# Nanobody variants against a phage head-tail adaptor

The target is a phage head-tail adaptor, or possibly one domain of it. Its site spans a helix, several strands and neighbouring loops, mixing charged and nonpolar side chains.

Target sequence: MPFYKQGITDIPTYNDGKFRLFEICQTKTTNVIDYLKDTGKDIWFEELSISDRLKFEAEDRKKKITYKIRIPQIKEITSLNVVKIGNIYHKVYNTYHFTNKNGYKQTDLTLELYPRARLEEEINDKN

Starting nanobody: QVQLVESGGGLVQAGGSLRLSCAASGSISDFFYMGWYRQAPGKQREVVATSIGFKNTFYADSVKGRFTISRDNDKNTVDLQMNNLKPEDTADYYCRALSASLPEGELDYWGQGTQVTVSS

A model of the two together, with the target as the first chain:
């Protein structure tokens, strides 16, 4: 009977929140402007511990790490992506694709605050 | 613009409890971080407890097991339940919240503080 117990408590869950996936694009105009293109994808995640609070003390504030999250593995997500959690946009600072000890393929994303560029629809409406 | 307003401070006997509350008001949307700091006279401001994202919390070692931070994102409030208070907990307690908005980028707000005094 013990074989059925293997991996029983280790099935990944992704229930802490969800994000909307965006791509960073540029206009083709004379004044090149970054904008965010909505991919239409929503992805549920598990929130991971941030490597302690020192990100918010007085250390290197140039990179405002906001979340570290775990998702089912999606290798297409890169540092050219932005994720929206709630109403705040976060740039993908780092990705780590791996297979966990139980054989589940996962991706860890380290996110940083992204004061957003305009959305695609904001650009099109002005043109 | 955002105002952070703390409440719930006061005088309490050692071993007692207080609940601090902080409400954010204004036109801001989401906060990805809310937390409590304290500053005793003559000392540097120190972090007490923080709430980051959905379930990430941090507690200073001096308050672990005694203080509990809780956050209500619908009301944009963060509370600090302080139990088994000690005279060393005497300080001004400050609420902090972080968000982002165009064109400002990162938005870092502090409350005016609420005084907690723990008598022996």
């Amino acid at each position: 009977m013990p074989f059925y117990k293997q991996g029983i408590t280790d099935i990944p869950t992704y229930n802490d929140g969800k994000f909307r996936l965006f791509e960073i694009c540029q206009t083709k105009t004379t004044n090149v402007i970054d904008y965010l293109k909505d991919t239409g994808k929503d992805i549920w995640f598990e929130e991971l511990s941030i490597s302690d609070r020192l990100k918010f003390e007085a250390e290197d504030r140039k990179k405002k790490i906001t979340y570290k999250i775990r998702i089912p593995q999606i290798k297409e997500i890169t540092s050219l992506n932005v994720v929206k959690i709630g109403n705040i946009y976060h740039k993908v600072y780092n990705t780590y694709h791996f297979t966990n000890k139980n054989g589940y393929k996962q991706t860890d994303l380290t996110l940083e605050l992204y004061p957003r560029a305009r959305l695609e629809e904001e650009i099109n409406d002005k043109n | 613009q955002v105002q952070l307003v703390e409440s719930g401070g006061g005088l309490v006997q050692a071993g007692g409890s207080l609940r601090l509350s902080c409400a954010a008001s204004g036109s801001i949307s989401d906060f990805f971080y809310m937390g409590w700091y304290r500053q005793a006279p003559g000392k540097q401001r120190e972090v007490v407890a923080t709430s980051i994202g959905f379930k990430n919390t941090f507690y200073a070692d001096s308050v672990k097991g005694r203080f509990t931070i809780s956050r209500d994102n619908d009301k944009n409030t963060v509370d600090l339940q302080m139990n088994n208070l000690k005279p060393e907990d005497t300080a001004d307690y400050y609420c902090r919240a972080l968000s982002a908005s165009l064109p400002e980028g990162e938005l870092d707000y502090w409350g005016q503080g609420t005084q907690v005094t723990v008598s022996s």

All structures and binding effects here come from computation, not measurement. Numbering is sequential along each chain, rather than by an antibody scheme. Each variant changes the working design, the best nanobody so far, and is compared with it.

## 1. Phe58→Leu

Phe58, in CDR2, has no lasting contact with the target. With leucine, predicted binding is stronger, and the change is kept. Leu58 packs against target Lys55 and Phe56, while binder Tyr33 and Tyr37 reach target Glu59. The smaller side chain probably lets the helix sit closer.

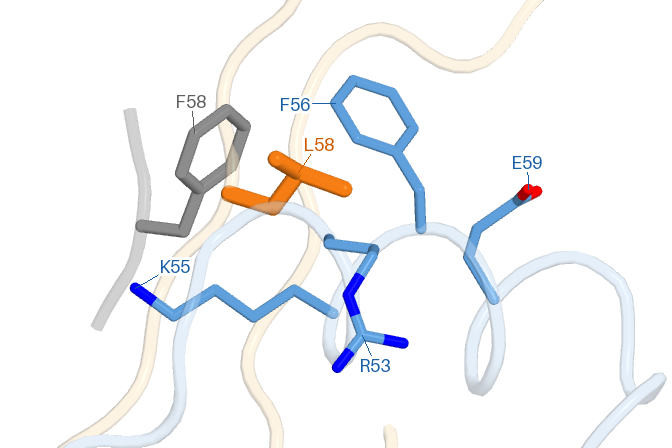
Phe58→Leu near target Lys55, Phe56 and Glu59, with the old side chain gray, the new one orange and the target blue. In every panel, a dashed line is a polar contact in that particular model; some don't hold up in repeat predictions, and the text doesn't count them.

## 2. Phe54→His and Asn56→Phe

In CDR2, Phe54 rests on target Phe45 and Tyr67, while Asn56 hydrogen-bonds to target Glu47 and the Leu48 and Ile50 backbone. Predicted binding is much weaker, and no reliable pose emerges. Phenylalanine cannot supply asparagine's hydrogen bonds, a plausible cause, though neither change is isolated.

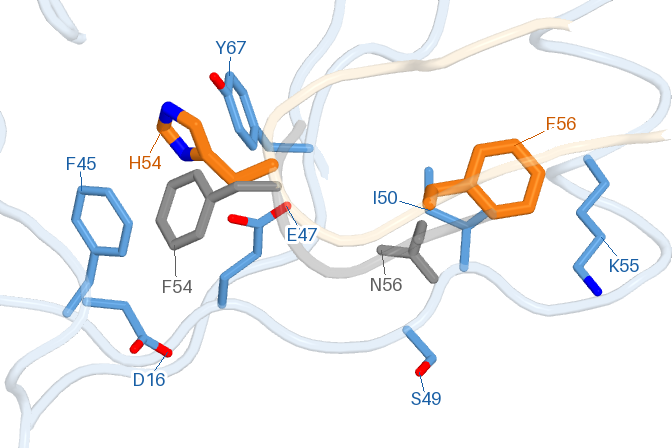
Phe54→His and Asn56→Phe near target Phe45, Glu47 and Tyr67.

## 3. Leu58→Gln

Leu58 lies against target Lys55 and Phe56. The predicted effect is negative. Gln58 hydrogen-bonds to that lysine but gives up the packing, and binder Tyr37 and Val47 lose target Glu59. A compact nonpolar group seems to suit this helix better.

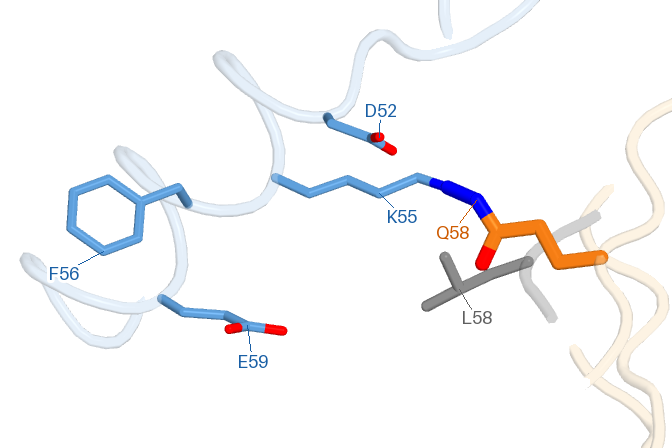
Leu58→Gln near target Lys55, Phe56 and Glu59.

## 4. Ala100→Ile

Ala100, in CDR3, touches target Leu113. Isoleucine makes predicted binding far weaker. It reaches target Ile88 as well, but binder Asp30 loses Ile88 and Phe32 loses Leu113. The added bulk apparently displaces CDR1 from this hydrophobic patch.

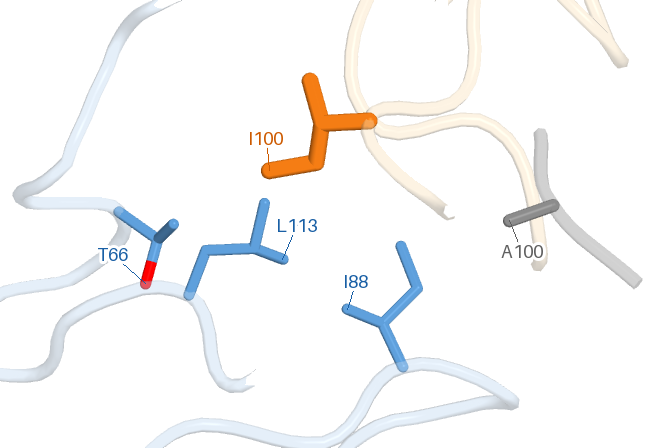
Ala100→Ile near target Ile88 and Leu113, with the old binder laid onto the new pose.

## 5. Leu98→Met

Leu98, in CDR3, leans on target Arg61. The predicted effect is strongly negative. Met98 only grazes target Glu59 and Arg61. Binder Arg96 trades its hydrogen bond to the Glu59 backbone for a salt bridge and approaches the like-charged Arg61. Lost packing and repulsion may outweigh the new charge pairing.

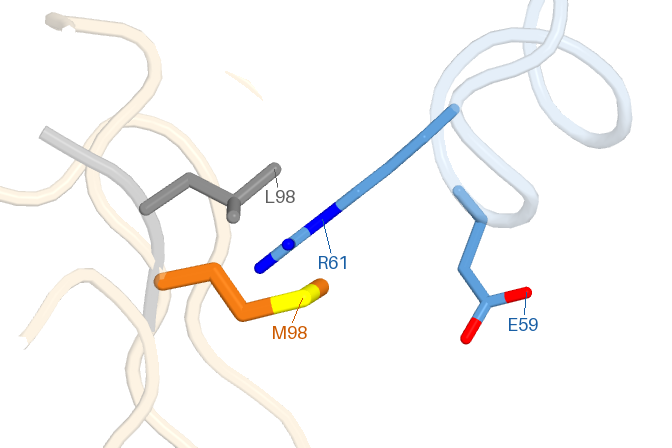
Leu98→Met near target Glu59 and Arg61.

## 6. Phe54→Leu and Ser101→Leu

Phe54 contacts target Phe45 and Tyr67, with a backbone hydrogen bond to Glu47; Ser101, in CDR3, brushes target Pro115. Predicted binding is stronger, and both changes enter the working design. Leu54 keeps the bond and packs against target Asp16, Phe45 and Glu47, while Leu101 remains peripheral. A better fit at 54 is plausible, but the credit cannot be divided.

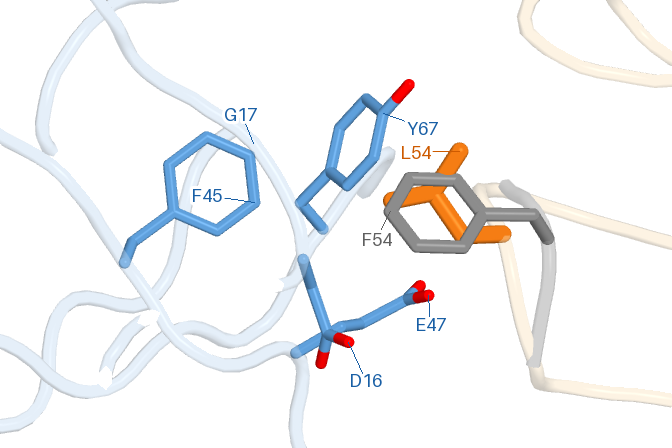
Phe54→Leu near target Asp16, Phe45, Glu47 and Tyr67.

## 7. Arg96→Asn

Arg96, in CDR3, hydrogen-bonds to the backbone of target Glu59. This variant has much weaker predicted binding. Asn96 merely skims target Arg61 and is probably too short to make the old bond.

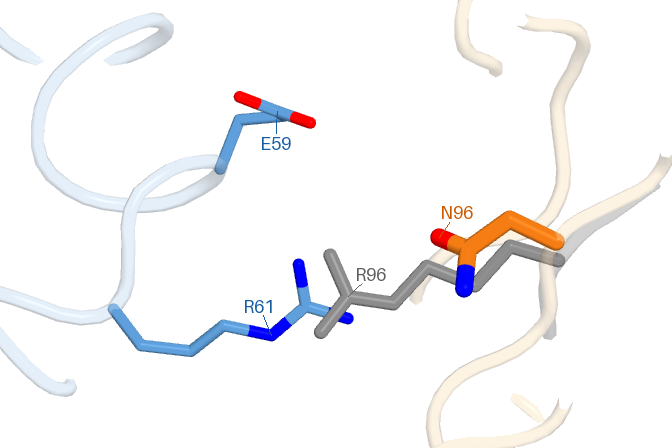
Arg96→Asn near target Glu59 and Arg61.

## 8. Leu102→Phe

Leu102, in CDR3, nestles among target Tyr89, Pro115, Arg116 and Ala117. The predicted effect is large and negative. Phe102 shifts to target Arg116 and Arg118, and binder Asp30 and Phe32 lose target Ile88. The ring seems too bulky for leucine's place.

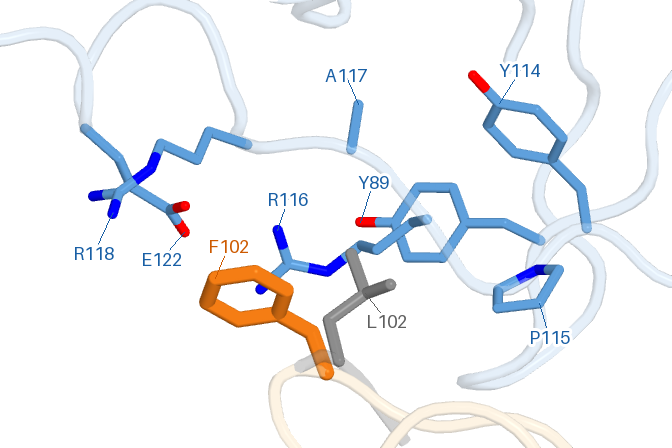
Leu102→Phe near target Tyr89, Pro115, Arg116 and Arg118.

## 9. Lys55→Arg

Binder Lys55, in CDR2, forms a salt bridge with target Asp16 and a backbone hydrogen bond to Glu47, packing against both. With arginine, predicted binding is weaker. Both bonds survive, but packing against Asp16 goes, suggesting that shape matters alongside charge.

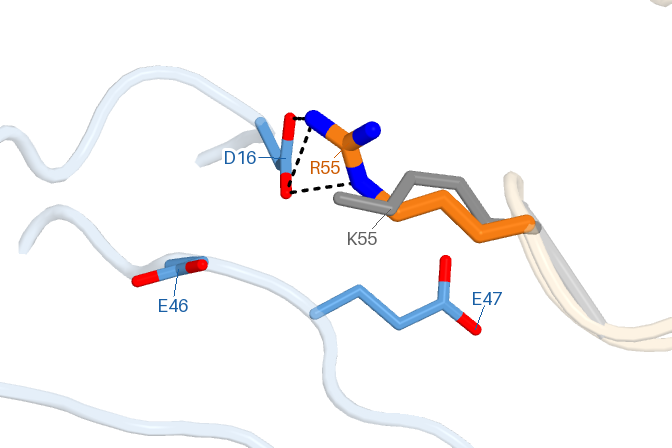
Lys55→Arg near target Asp16 and Glu47.

## 10. Arg96→His

The working design retains Arg96, bonded to the target's Glu59 backbone. Histidine has a strongly negative predicted effect. His96 hardly reaches target Arg61, and binder Glu106 loses its salt bridge to that residue. Like asparagine, histidine appears to lack the necessary length and charge.

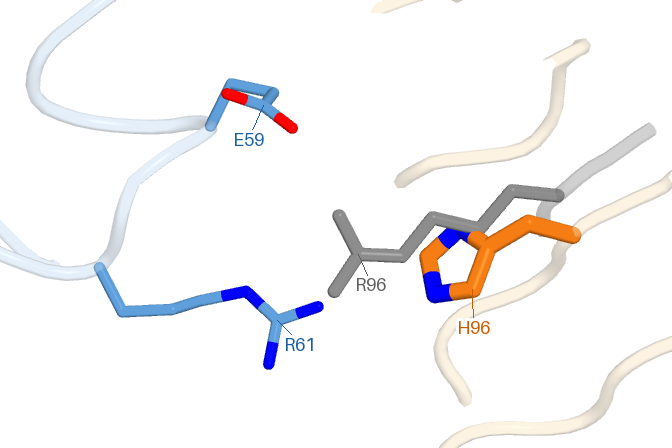
Arg96→His near target Glu59 and Arg61.

## 11. Leu102→Val

Leu102 spans target Tyr89 and the loop from Pro115 to Ala117. Predicted binding is essentially unchanged, and leucine stays. Val102 holds only Tyr89 and Ala117, so the other contacts may be dispensable.

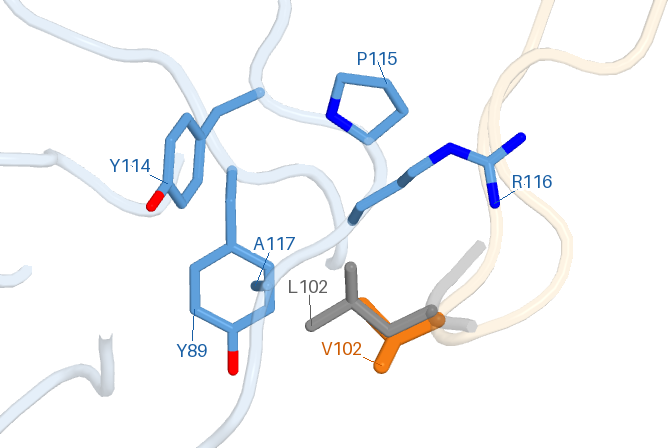
Leu102→Val near target Tyr89, Pro115 and Ala117.

## 12. Ser99→Leu and Leu102→Ile

In CDR3, Ser99 lightly touches target Ile88, and Leu102 sits between target Tyr89 and the Pro115 loop. The pair makes predicted binding much weaker. Ile102 keeps the same partners as valine, Leu99 finds none, and binder Phe32 loses target Ile88 and Leu113. Valine's tolerance casts suspicion on Leu99, without proving it responsible.

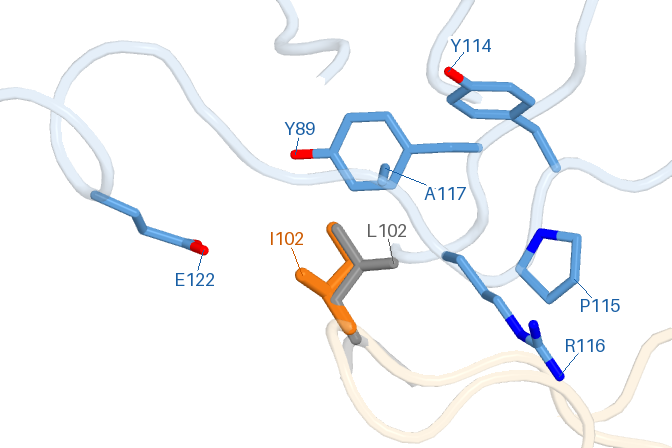
Leu102→Ile near target Tyr89, Pro115 and Ala117.

## 13. Gly53→Asp and Asn56→Gly

In CDR2, Gly53 grazes target Glu47, Thr66 and Tyr67, while Asn56 hydrogen-bonds to target Glu47, Leu48 and Ile50. The predicted effect is sharply negative, leaving the pose uncertain. Placing an acid near Glu47 or removing asparagine's bonds could each account for it.

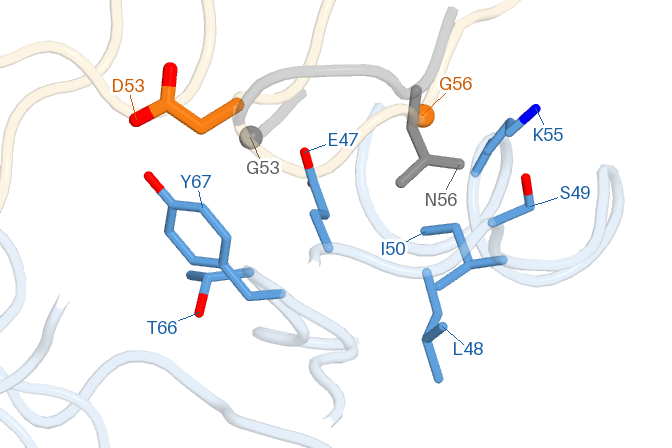
Gly53→Asp and Asn56→Gly near target Glu47, Leu48 and Ile50, with the variant laid onto the earlier pose.

## 14. Ile52→Arg and Gly53→Lys

These CDR2 neighbours both lie loosely against target Glu47 and Thr66, with Ile52 also near target Ile50, Ala58 and Ile65. Predicted binding is far weaker, with no dependable placement. Two long, charged side chains may not fit here, despite the nearby acid.

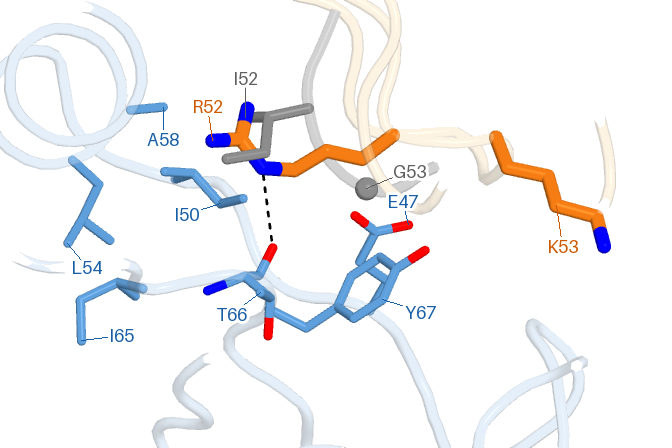
Ile52→Arg and Gly53→Lys near target Glu47, Ile50 and Thr66.

## 15. Ile52→Glu

Ile52 makes only faint contacts, including target Ile50, Ala58 and Ile65. Glutamate's predicted effect is strongly negative, and the pose is unresolved. Burying a charge in these largely nonpolar surroundings is probably costly, which would also fit the arginine variant.

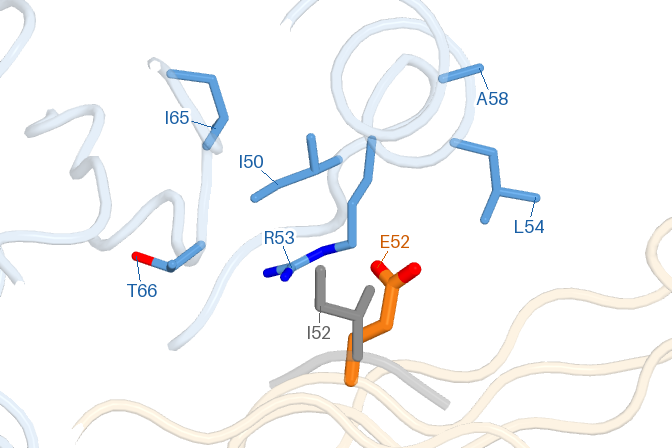
Ile52→Glu near target Ile50, Ala58 and Ile65.

## 16. Gly105→Ser

Gly105, in CDR3, just brushes target Pro115. Serine leaves predicted binding much weaker. It makes no stable contact, binder Leu102 loses target Arg116, and binder Glu106 loses its salt bridge to target Arg61. The loop may need a backbone shape that glycine adopts more easily.

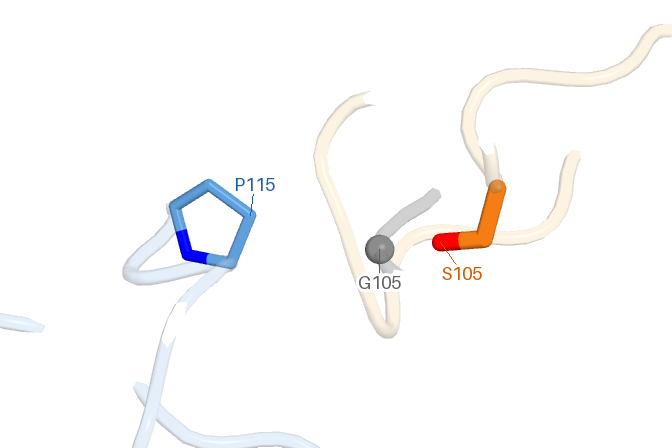
Gly105→Ser near target Pro115.

## 17. Phe32→Trp and Ser99→Arg

Phe32, in CDR1, covers target Thr66, Ile88 and Leu113, while Ser99 skims Ile88. Together the changes have a large negative predicted effect. Trp32 adds target Ala58, Arg99 finds no steady partner, and binder Asp30 loses target Ile88 and the Asn87 backbone. Crowding from either change is possible.

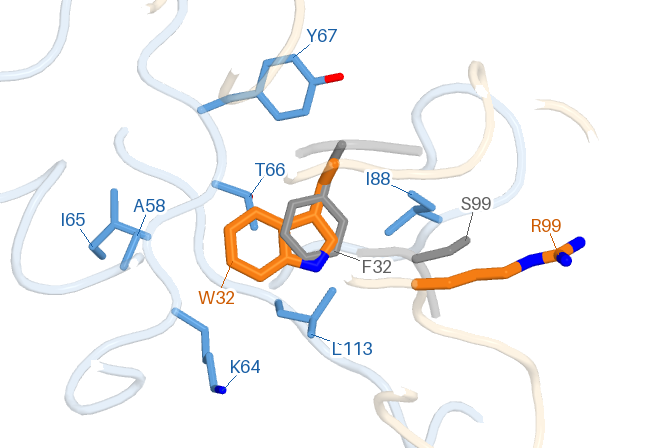
Phe32→Trp and Ser99→Arg near target Ala58, Thr66, Ile88 and Leu113.

## 18. Tyr33→Met

Tyr33, in CDR1, rests against target Glu59. Predicted binding is stronger, and methionine is kept. Met33 contacts both Ala58 and Glu59 of the target, while binder Ile52 gains target Lys55. A slimmer, flexible side chain likely follows the helix more closely.

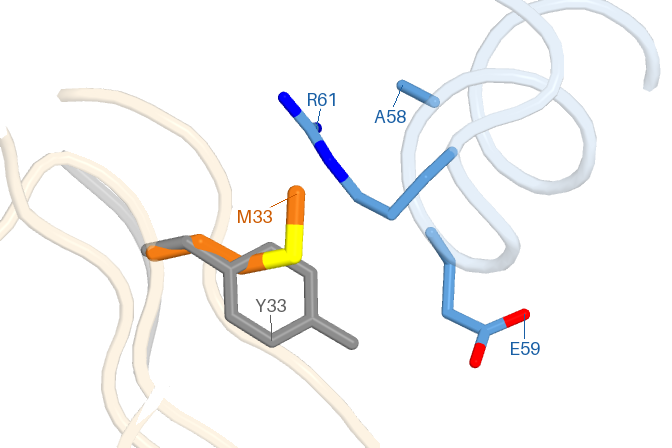
Tyr33→Met near target Ala58 and Glu59.

## The resulting design

The best design combines Tyr33→Met, Phe54→Leu, Phe58→Leu and Ser101→Leu. Its predicted binding is far stronger than the starting nanobody's, and its interface is confidently modelled.

Final sequence: QVQLVESGGGLVQAGGSLRLSCAASGSISDFFMMGWYRQAPGKQREVVATSIGLKNTLYADSVKGRFTISRDNDKNTVDLQMNNLKPEDTADYYCRALSALLPEGELDYWGQGTQVTVSS

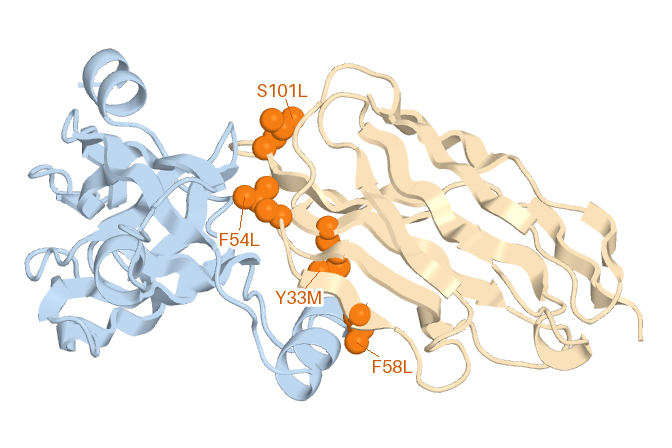
The final complex, with the target pale blue, the binder pale orange and changed side chains as orange spheres.

## What this target wants

Along the target's helix, the predictions favor moderately sized nonpolar side chains: binder Met33 against Ala58 and Glu59, Leu58 against Lys55 and Phe56, and Leu98 against Arg61. They also favor the long reach of binder Arg96 to target Glu59.

Around target Asp16 and Glu47, the favored CDR2 combines nonpolar Leu54, positively charged Lys55 and hydrogen-bonding Asn56, although 54 and 56 were only changed in pairs. The target's Ile88 and Leu113 patch takes binder Phe32 with a small Ala100 beside it. Binder position 102 accepts leucine or valine against target Tyr89, and binder Glu106 pairs with target Arg61 and Lys64.

The predictions argue against charge at binder position 52, glutamine at 58, shorter residues at 96, added bulk at 100, an aromatic ring at 102 and serine in place of Gly105. Gly53 and Ser99 also seem best left small, though that evidence comes only from paired changes.